OpuCA is the ATP-binding subunit of a bacterial carnitine transporter. The site on it was a largely hydrophobic surface formed by helices, a strand and neighbouring loops, with charged residues around it.

Target sequence: MAVAKVFTPEIELEEVSMRFQTDKTEVLALDNVSVAIQKGEFVSLLGPSGCGKTTLLRIMADLIQPTWGEIKVAGKTAKEARLAQKYGIVFQSPVLYDWRKVKDNITLPLEMMGTKKSERESRVDHLLELVGLKKFKDKYPWQLSGGMQQRVAIARALAMEPEILLMDEPFSALDEFSRERLNEELLSIWSKVNNTVVFVTHSITEAIFLSDRIFVLSPHPGRLSSVVEVPLPRPRTADMRQSPDFYELISRIRNLFEGV

Starting nanobody: QVQLVESGGGLVQPGGSLRLSCAASGFTLKLFFSSWVRQAPGEGFEWVSSISRKGVTVDGDSAKGRFTTSRDDAKNTLYLQMSNLQPEDTGVYYCATWVLFLGLPMLHSWGQGTQVTVSS

The predicted pose of the binder on its target:
Amino acid sequence: MAVAKVFTPEIELEEVSMRFQTDKTEVLALDNVSVAIQKGEFVSLLGPSGCGKTTLLRIMADLIQPTWGEIKVAGKTAKEARLAQKYGIVFQSPVLYDWRKVKDNITLPLEMMGTKKSERESRVDHLLELVGLKKFKDKYPWQLSGGMQQRVAIARALAMEPEILLMDEPFSALDEFSRERLNEELLSIWSKVNNTVVFVTHSITEAIFLSDRIFVLSPHPGRLSSVVEVPLPRPRTADMRQSPDFYELISRIRNLFEGV
Amino acid sequence: QVQLVESGGGLVQPGGSLRLSCAASGFTLKLFFSSWVRQAPGEGFEWVSSISRKGVTVDGDSAKGRFTTSRDDAKNTLYLQMSNLQPEDTGVYYCATWVLFLGLPMLHSWGQGTQVTVSS
């Protein structure tokens, strides 16, 4: 019998469904989704636009309650986790405030929680080192490239040391080269923080490169079509994208979309 | 209806003082992180100061030593006491409230502003 690494579930959904009422129609966005995500795991939610990926993310974060089914976060309710500030989030838009310096954008969550000045200053120095932006701490967001702005947003999301980092297509507005660089940077950051990551993407290559497991969703309604384990070694390196193993994973996942 | 209304601005001579008020209606102010932001003529916004839900204040560089932010929970009102005002303090002063949305600072409400003019 293999000695289990301590199995420590972070997010558990059991038979989760979500129905929305519009003016004259009902839309079933998710149908009977069951998933379990382990503490410290990097997972992707992968699927085409409209397949319920964002709805599922919002349910995990207690932004909406499912119509049916249950969710647990670290053995407690999602509401308890949200109120305990266990989440960080990064969107496609960095949502930076141009009237605040880089350092002040990063510390704003700590300011909002009333954290002491000395602690905020120490934390921001660490986060700036972590994302490789220490020399830019006194710059403003409009003085940064789009990729640098996303690194600031990642640092800000990590400021309160969240157990769960939610990322909703955070690099989709960037060109392919910039996105690949940021995927590598994200994994470098994650290797040092080791929190649980849920990464929403429609990109097969992004999901393979980043993830331990990929939850493949089919659309209309959103259903869990498959769970794909990614056997690629860590640390992930750029040249793996051109390896035969990587191409096999692309082909396998593409067939899951086409095979229904 | 959620609303923030600033008041207390006006014309003042250099070295003078003003007390700005920001009355909140439709929500309980102390449940939110609050800040003062200003905009000088022809310029961008500048952060002035903030106050946490627990009453901890953080001052921007321009406010340090001259401005005091406070909150009266019974009156549901935020205050900015400004002293030793100079012409560069001229602008429209806004109060804003903020929430953490999964650790992301998001703007909750923003007032229409009150004019402060420092001129001899």

All structures and outcomes here were computed, so experiments could tell a different story. Numbering is sequential along each chain and follows no antibody scheme.

The nanobody initially made most of its contacts through CDR3, with help from CDR1, CDR2 and the framework. Each mutant was built on and compared with the best design so far, which I call the template.

With F33W in CDR1, the modelled interface deteriorated. The binder's Phe33 had rested against the target's Leu108, Glu111 and Met112, and tryptophan reached the same residues. The contacts therefore did not explain the loss, although the larger ring may have fitted less comfortably against this helix.

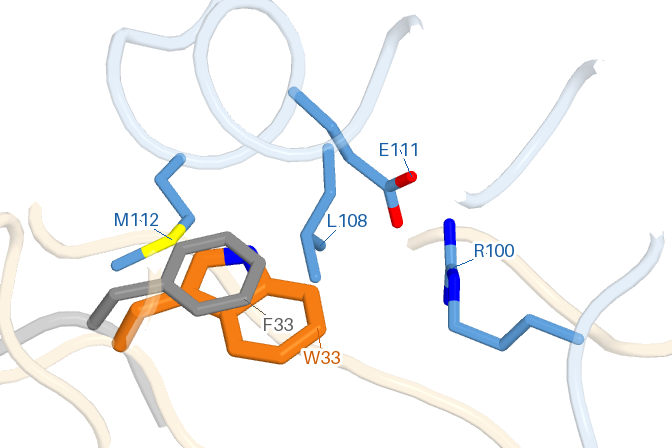
F33W, with the old side chain in gray, the new one in orange, and target residues Arg100, Leu108, Glu111 and Met112 in blue. Here and below, any dashes link polar atoms that lie close in one sampled model; the text counts only contacts that most of the models share.

Combining F33I, G103N and L104A was predicted to weaken binding greatly, and the nanobody could no longer be placed reliably. In the template, its Gly103 had grazed the target's Gln85, Tyr87 and Pro109, while its Leu104 lay against Ile89, Phe91 and Val95. Losing the ring at 33 or crowding the glycine's position could have hurt, but the effects could not be separated.

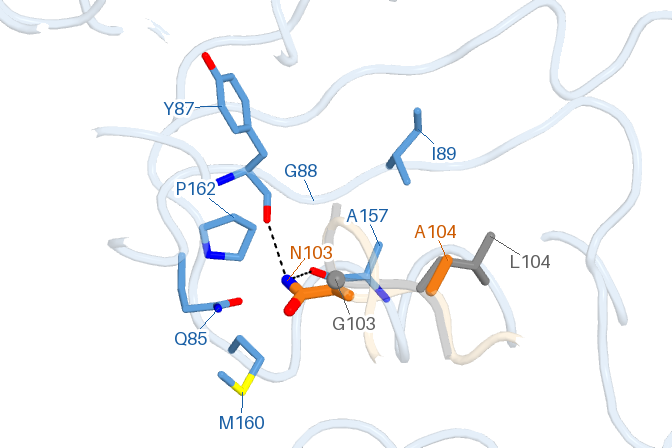
G103N and L104A near target residues Gln85, Tyr87, Ile89 and Met160.

F33V, W98S and F101W together also made the modelled interface much worse, leaving no dependable binding geometry. The binder's Trp98 had touched the target's Tyr97, Trp99 and Met112, and its Phe101 had touched Leu63. Removing the aromatic rings at both 33 and 98 plausibly uncovered the target's Met112, though the extra bulk at 101 may have contributed.

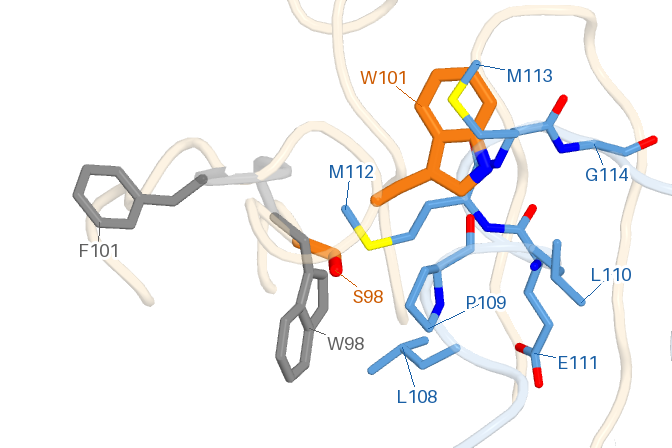
F101W and W98S laid onto the template's pose, with target residues Leu108 through Gly114.

P105V in CDR3 was predicted to weaken binding. The binder's Pro105 had nestled among the target's Leu108, Pro109, Met112 and Arg156, with a backbone hydrogen bond to Tyr97. Valine kept all of this except Arg156, which the binder's Leu104 picked up, while its Leu100 gained the target's Gln85. Since so little contact was lost, the cost may have come from giving up proline's restraint on the loop.

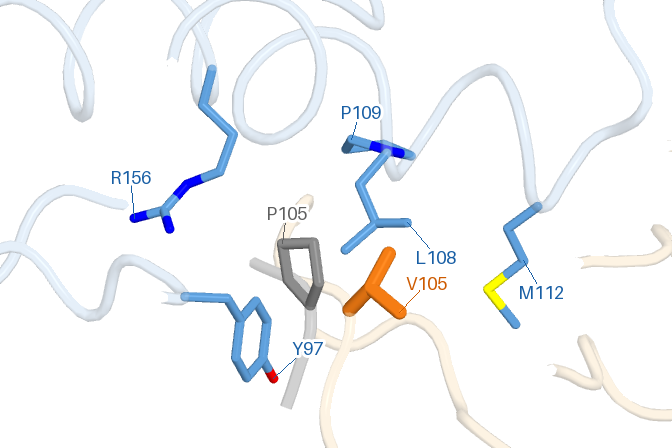
P105V among target residues Tyr97, Leu108, Pro109, Met112 and Arg156.

The modelled interface deteriorated sharply with F101L, L104R and P105Q, and no trustworthy complex emerged. Glutamine put a polar amide in place of the well-packed proline, and arginine at 104 would have brought a positive charge near the target's Phe91 and Arg156. Either could have been harmful, as could the loss of the ring at 101.

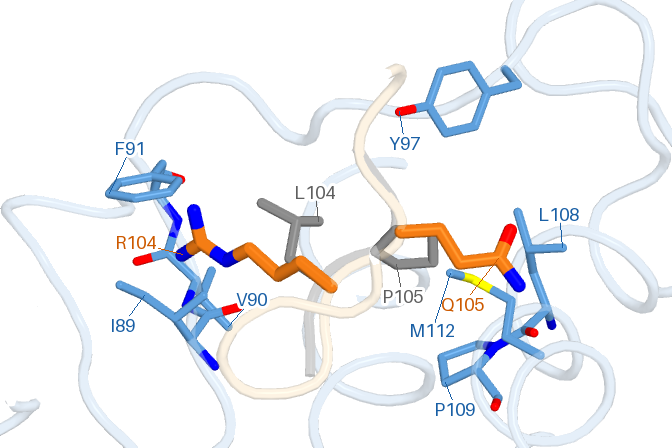
L104R and P105Q superimposed on the template's pose, with target residues Ile89, Phe91, Tyr97 and Pro109.

On its own, F33R was predicted to weaken binding substantially. The binder's Arg33 formed a salt bridge with the target's Glu111 and a hydrogen bond to its backbone, and still touched Met112. However, it let go of Leu108, and the binder's Trp47 lost the target's Arg100. The new polar bonds apparently could not repay the lost packing, a common problem when charged groups must shed water to pair up.

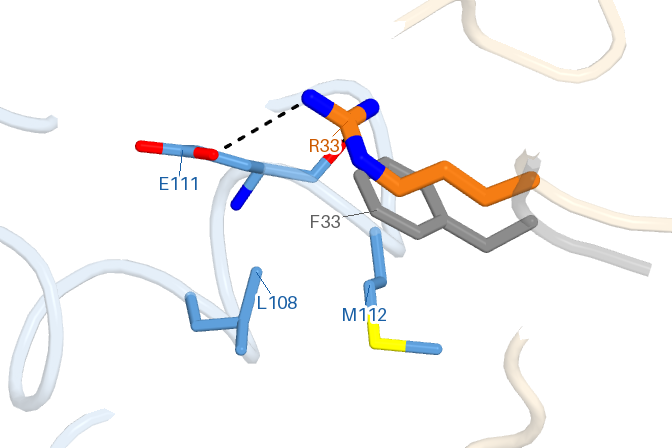
F33R beside target residues Leu108, Glu111 and Met112.

S52R in CDR2 gave a poorer modelled interface. The binder's Ser52 had only skimmed the target's Glu111, Met112 and Gly114, whereas arginine pressed against Gly114. The binder's Leu107 gained a backbone hydrogen bond to the target's Tyr97, but its Phe33 lost Leu108 and its Trp47 lost Arg100. The long side chain seems to have nudged the nanobody away from useful packing.

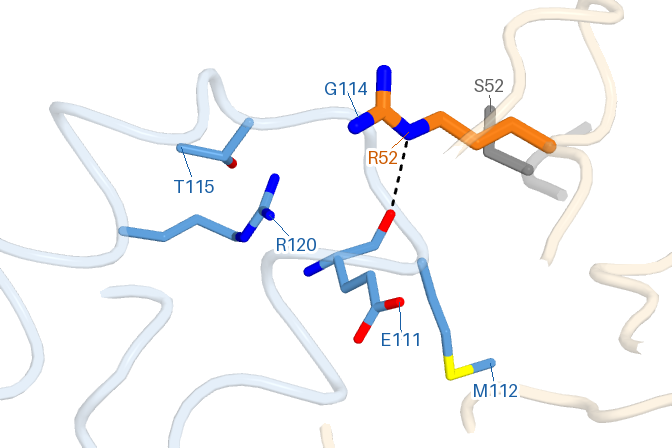
S52R with target residues Glu111, Met112, Gly114, Thr115 and Arg120.

Predicted binding weakened drastically with P105N. The nanobody's placement became too uncertain to assign new contacts. Asparagine fared worse than valine had, which suggests that the patch formed by the target's Leu108, Pro109 and Met112 preferred a nonpolar partner, in addition to any benefit from proline's rigidity.

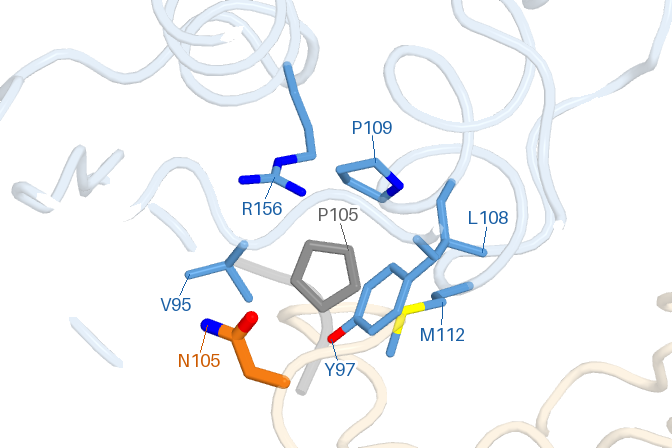
P105N laid onto the template's pose, near target residues Tyr97, Leu108, Pro109 and Met112.

The mutant carrying F101I, P105Y and L107Y showed a severe deterioration of the modelled interface and had no convincing bound arrangement. The binder's Leu107 had made only glancing contact with the target's Tyr97. Given the single mutations at 105, a bulky tyrosine in proline's place was a reasonable suspect, although it was not tested alone.

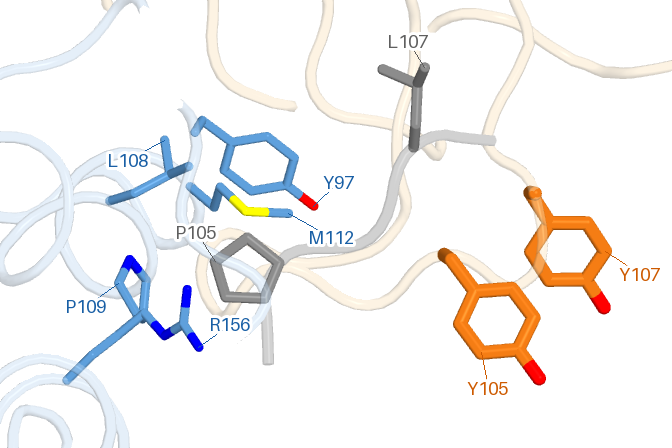
P105Y and L107Y overlaid on the template's pose, with target residues Tyr97, Leu108, Met112 and Arg156.

L100V in CDR3 was predicted to weaken binding by a wide margin. The binder's Leu100 had spanned the target's Pro109, Met112, Met113 and Met160, but valine retained only Met112. Valine is one carbon shorter and branches closer to the backbone, so it probably lacked the reach to fill this methionine-rich pocket.

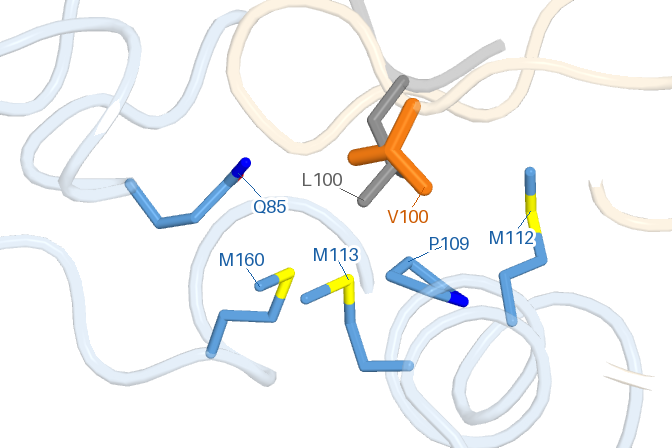
L100V facing target residues Gln85, Pro109, Met112, Met113 and Met160.

Under L100I, L102D and L107R, the modelled interface deteriorated badly, and the complex could not be predicted with any assurance. The binder's Leu102 had been tucked among the target's Ala61, Leu63, Arg82, Tyr87 and Ile89, with a main-chain hydrogen bond to Ile89. Burying aspartate in that mostly nonpolar setting would probably be costly, but the altered branching at 100 and the charge at 107 may have shared the blame.

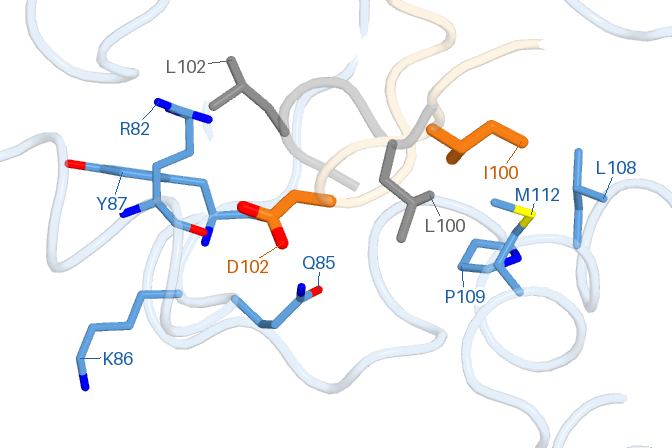
L102D and L100I with target residues Arg82, Gln85, Tyr87, Pro109 and Met112.

W98F was predicted to strengthen binding, and this mutant became the template. Phenylalanine kept tryptophan's contacts with the target's Tyr97, Trp99 and Met112. The gains appeared nearby: the binder's framework residues Val37 and Trp110 now met the target's Trp99, and its Leu107 made a backbone hydrogen bond to Tyr97. The smaller ring may have let the surrounding surfaces settle closer together.

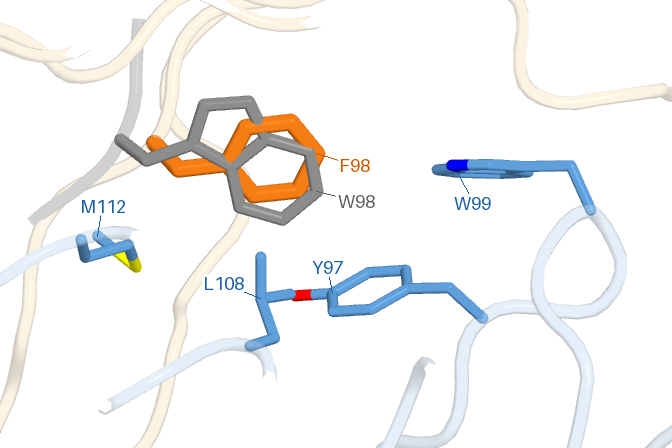
W98F beside target residues Tyr97, Trp99, Leu108 and Met112.

L104A left predicted binding about the same, so the template kept its leucine. Alanine only brushed the target's Ile89 and Phe91 and no longer reached Val95. Meanwhile, the binder's Met106 picked up Phe91 and Val95, and its Pro105 added packing against Tyr97. Neighbouring residues thus appeared able to cover for the missing side chain.

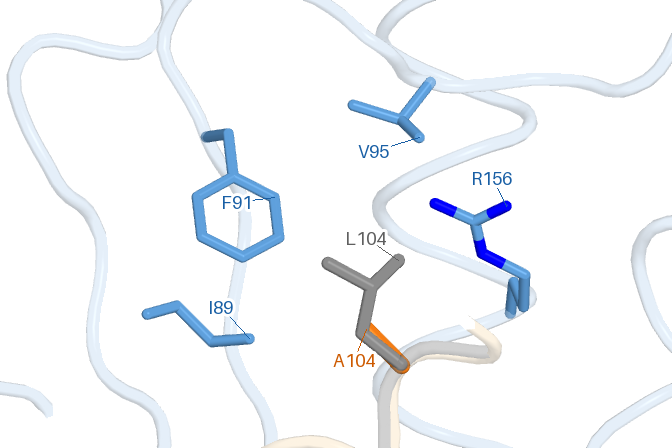
L104A near target residues Ile89, Phe91, Val95 and Arg156.

A large deterioration of the modelled interface followed F98Q, F101R and P105A, with no credible binding mode remaining. These mutations removed the ring facing the target's Tyr97 and Trp99, the ring that by now lay against its Leu63 and Phe91, and the loop's proline. The combined loss of hydrophobic surface was a likely cause, though no individual mutation could be singled out.

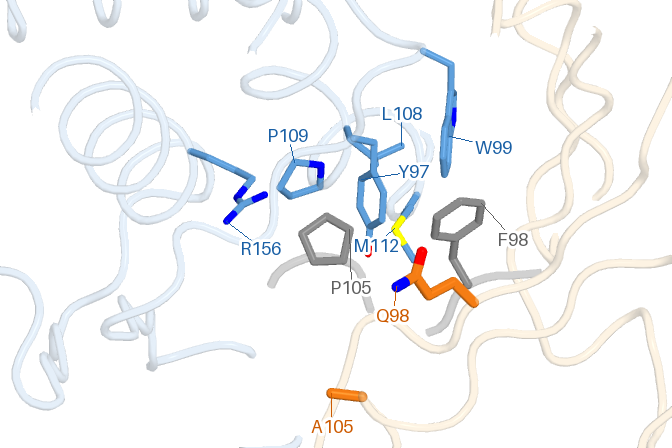
P105A and F98Q placed on the template's pose, with target residues Tyr97, Trp99, Pro109 and Met112.

L104D made no appreciable difference to the modelled interface and was not carried forward. Aspartate stayed against the target's Ile89 and Phe91 and formed a salt bridge with Arg156. It gave up Val95, however, and the binder's Pro105 lost the target's Met112. The charge pairing and the lost packing may have roughly cancelled.

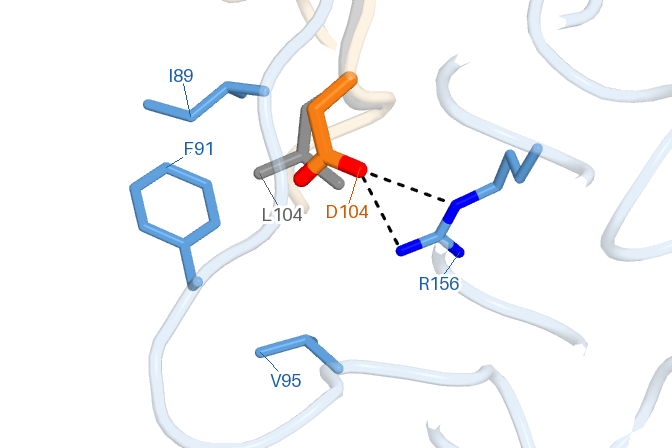
L104D with target residues Ile89, Phe91, Val95 and Arg156.

With F33Y, V58S and V99K, the modelled interface improved, and all three were kept. The binder's Tyr33 preserved the packing against the target's Leu108, Glu111 and Met112 while adding a hydrogen bond to Glu111. In CDR2, Ser58 touched Glu111 as valine had and gained a hydrogen bond to the target's Arg120. The binder's Lys99, like the valine before it, hardly contacted Met112, and its Lys54 gained a hydrogen bond to the backbone of the target's Met113. Adding polar bonds without sacrificing packing plausibly explained the gain, but the credit belonged to the set as a whole.

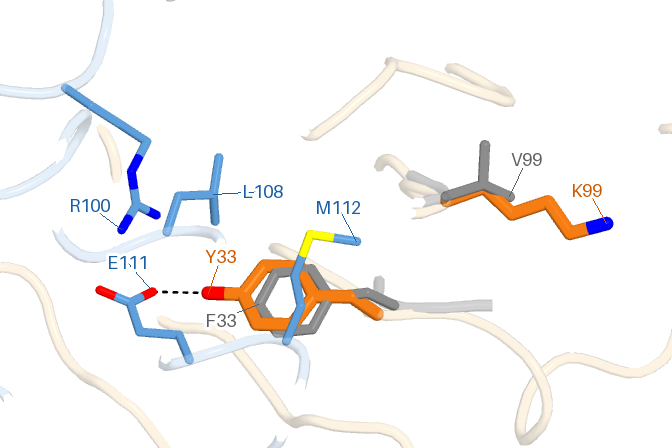
F33Y and V99K near target residues Arg100, Leu108, Glu111 and Met112.

The best design overall therefore carried F33Y, V58S, W98F and V99K. Its interface was modelled with confidence, and it was predicted to bind far better than the starting nanobody.

Final sequence: QVQLVESGGGLVQPGGSLRLSCAASGFTLKLFYSSWVRQAPGEGFEWVSSISRKGVTSDGDSAKGRFTTSRDDAKNTLYLQMSNLQPEDTGVYYCATFKLFLGLPMLHSWGQGTQVTVSS

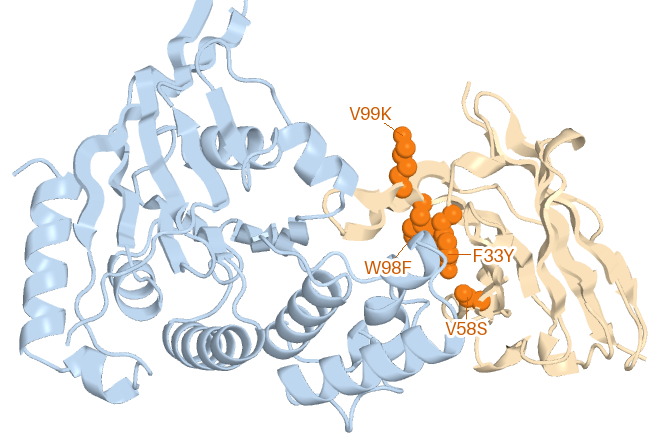
The whole final complex, with the target in pale blue, the binder in pale orange and the side chains that differ from the start as orange spheres.

Taken together, the predictions favored a hydrophobic CDR3 with closely fitted shapes. That meant leucine at 100 to reach the target's methionines, proline at 105 against its Leu108 and Pro109, and phenylalanine over tryptophan at 98, with the framework closing around the target's Trp99. The binder's Phe101 and Leu102 also contributed contacts, though neither was mutated alone. Position 104 was more forgiving and accepted alanine or aspartate.

Outside CDR3, the predictions favored a six-membered aromatic ring at 33 and, as part of a combined change, hydroxyl groups at 33 and 58 facing the target's Glu111 and Arg120. They disfavored shortening the binder's Leu100, replacing its Pro105, and putting tryptophan at 33 or arginine at 33 or 52. New polar contacts accompanied better predicted binding only when the existing hydrophobic packing survived.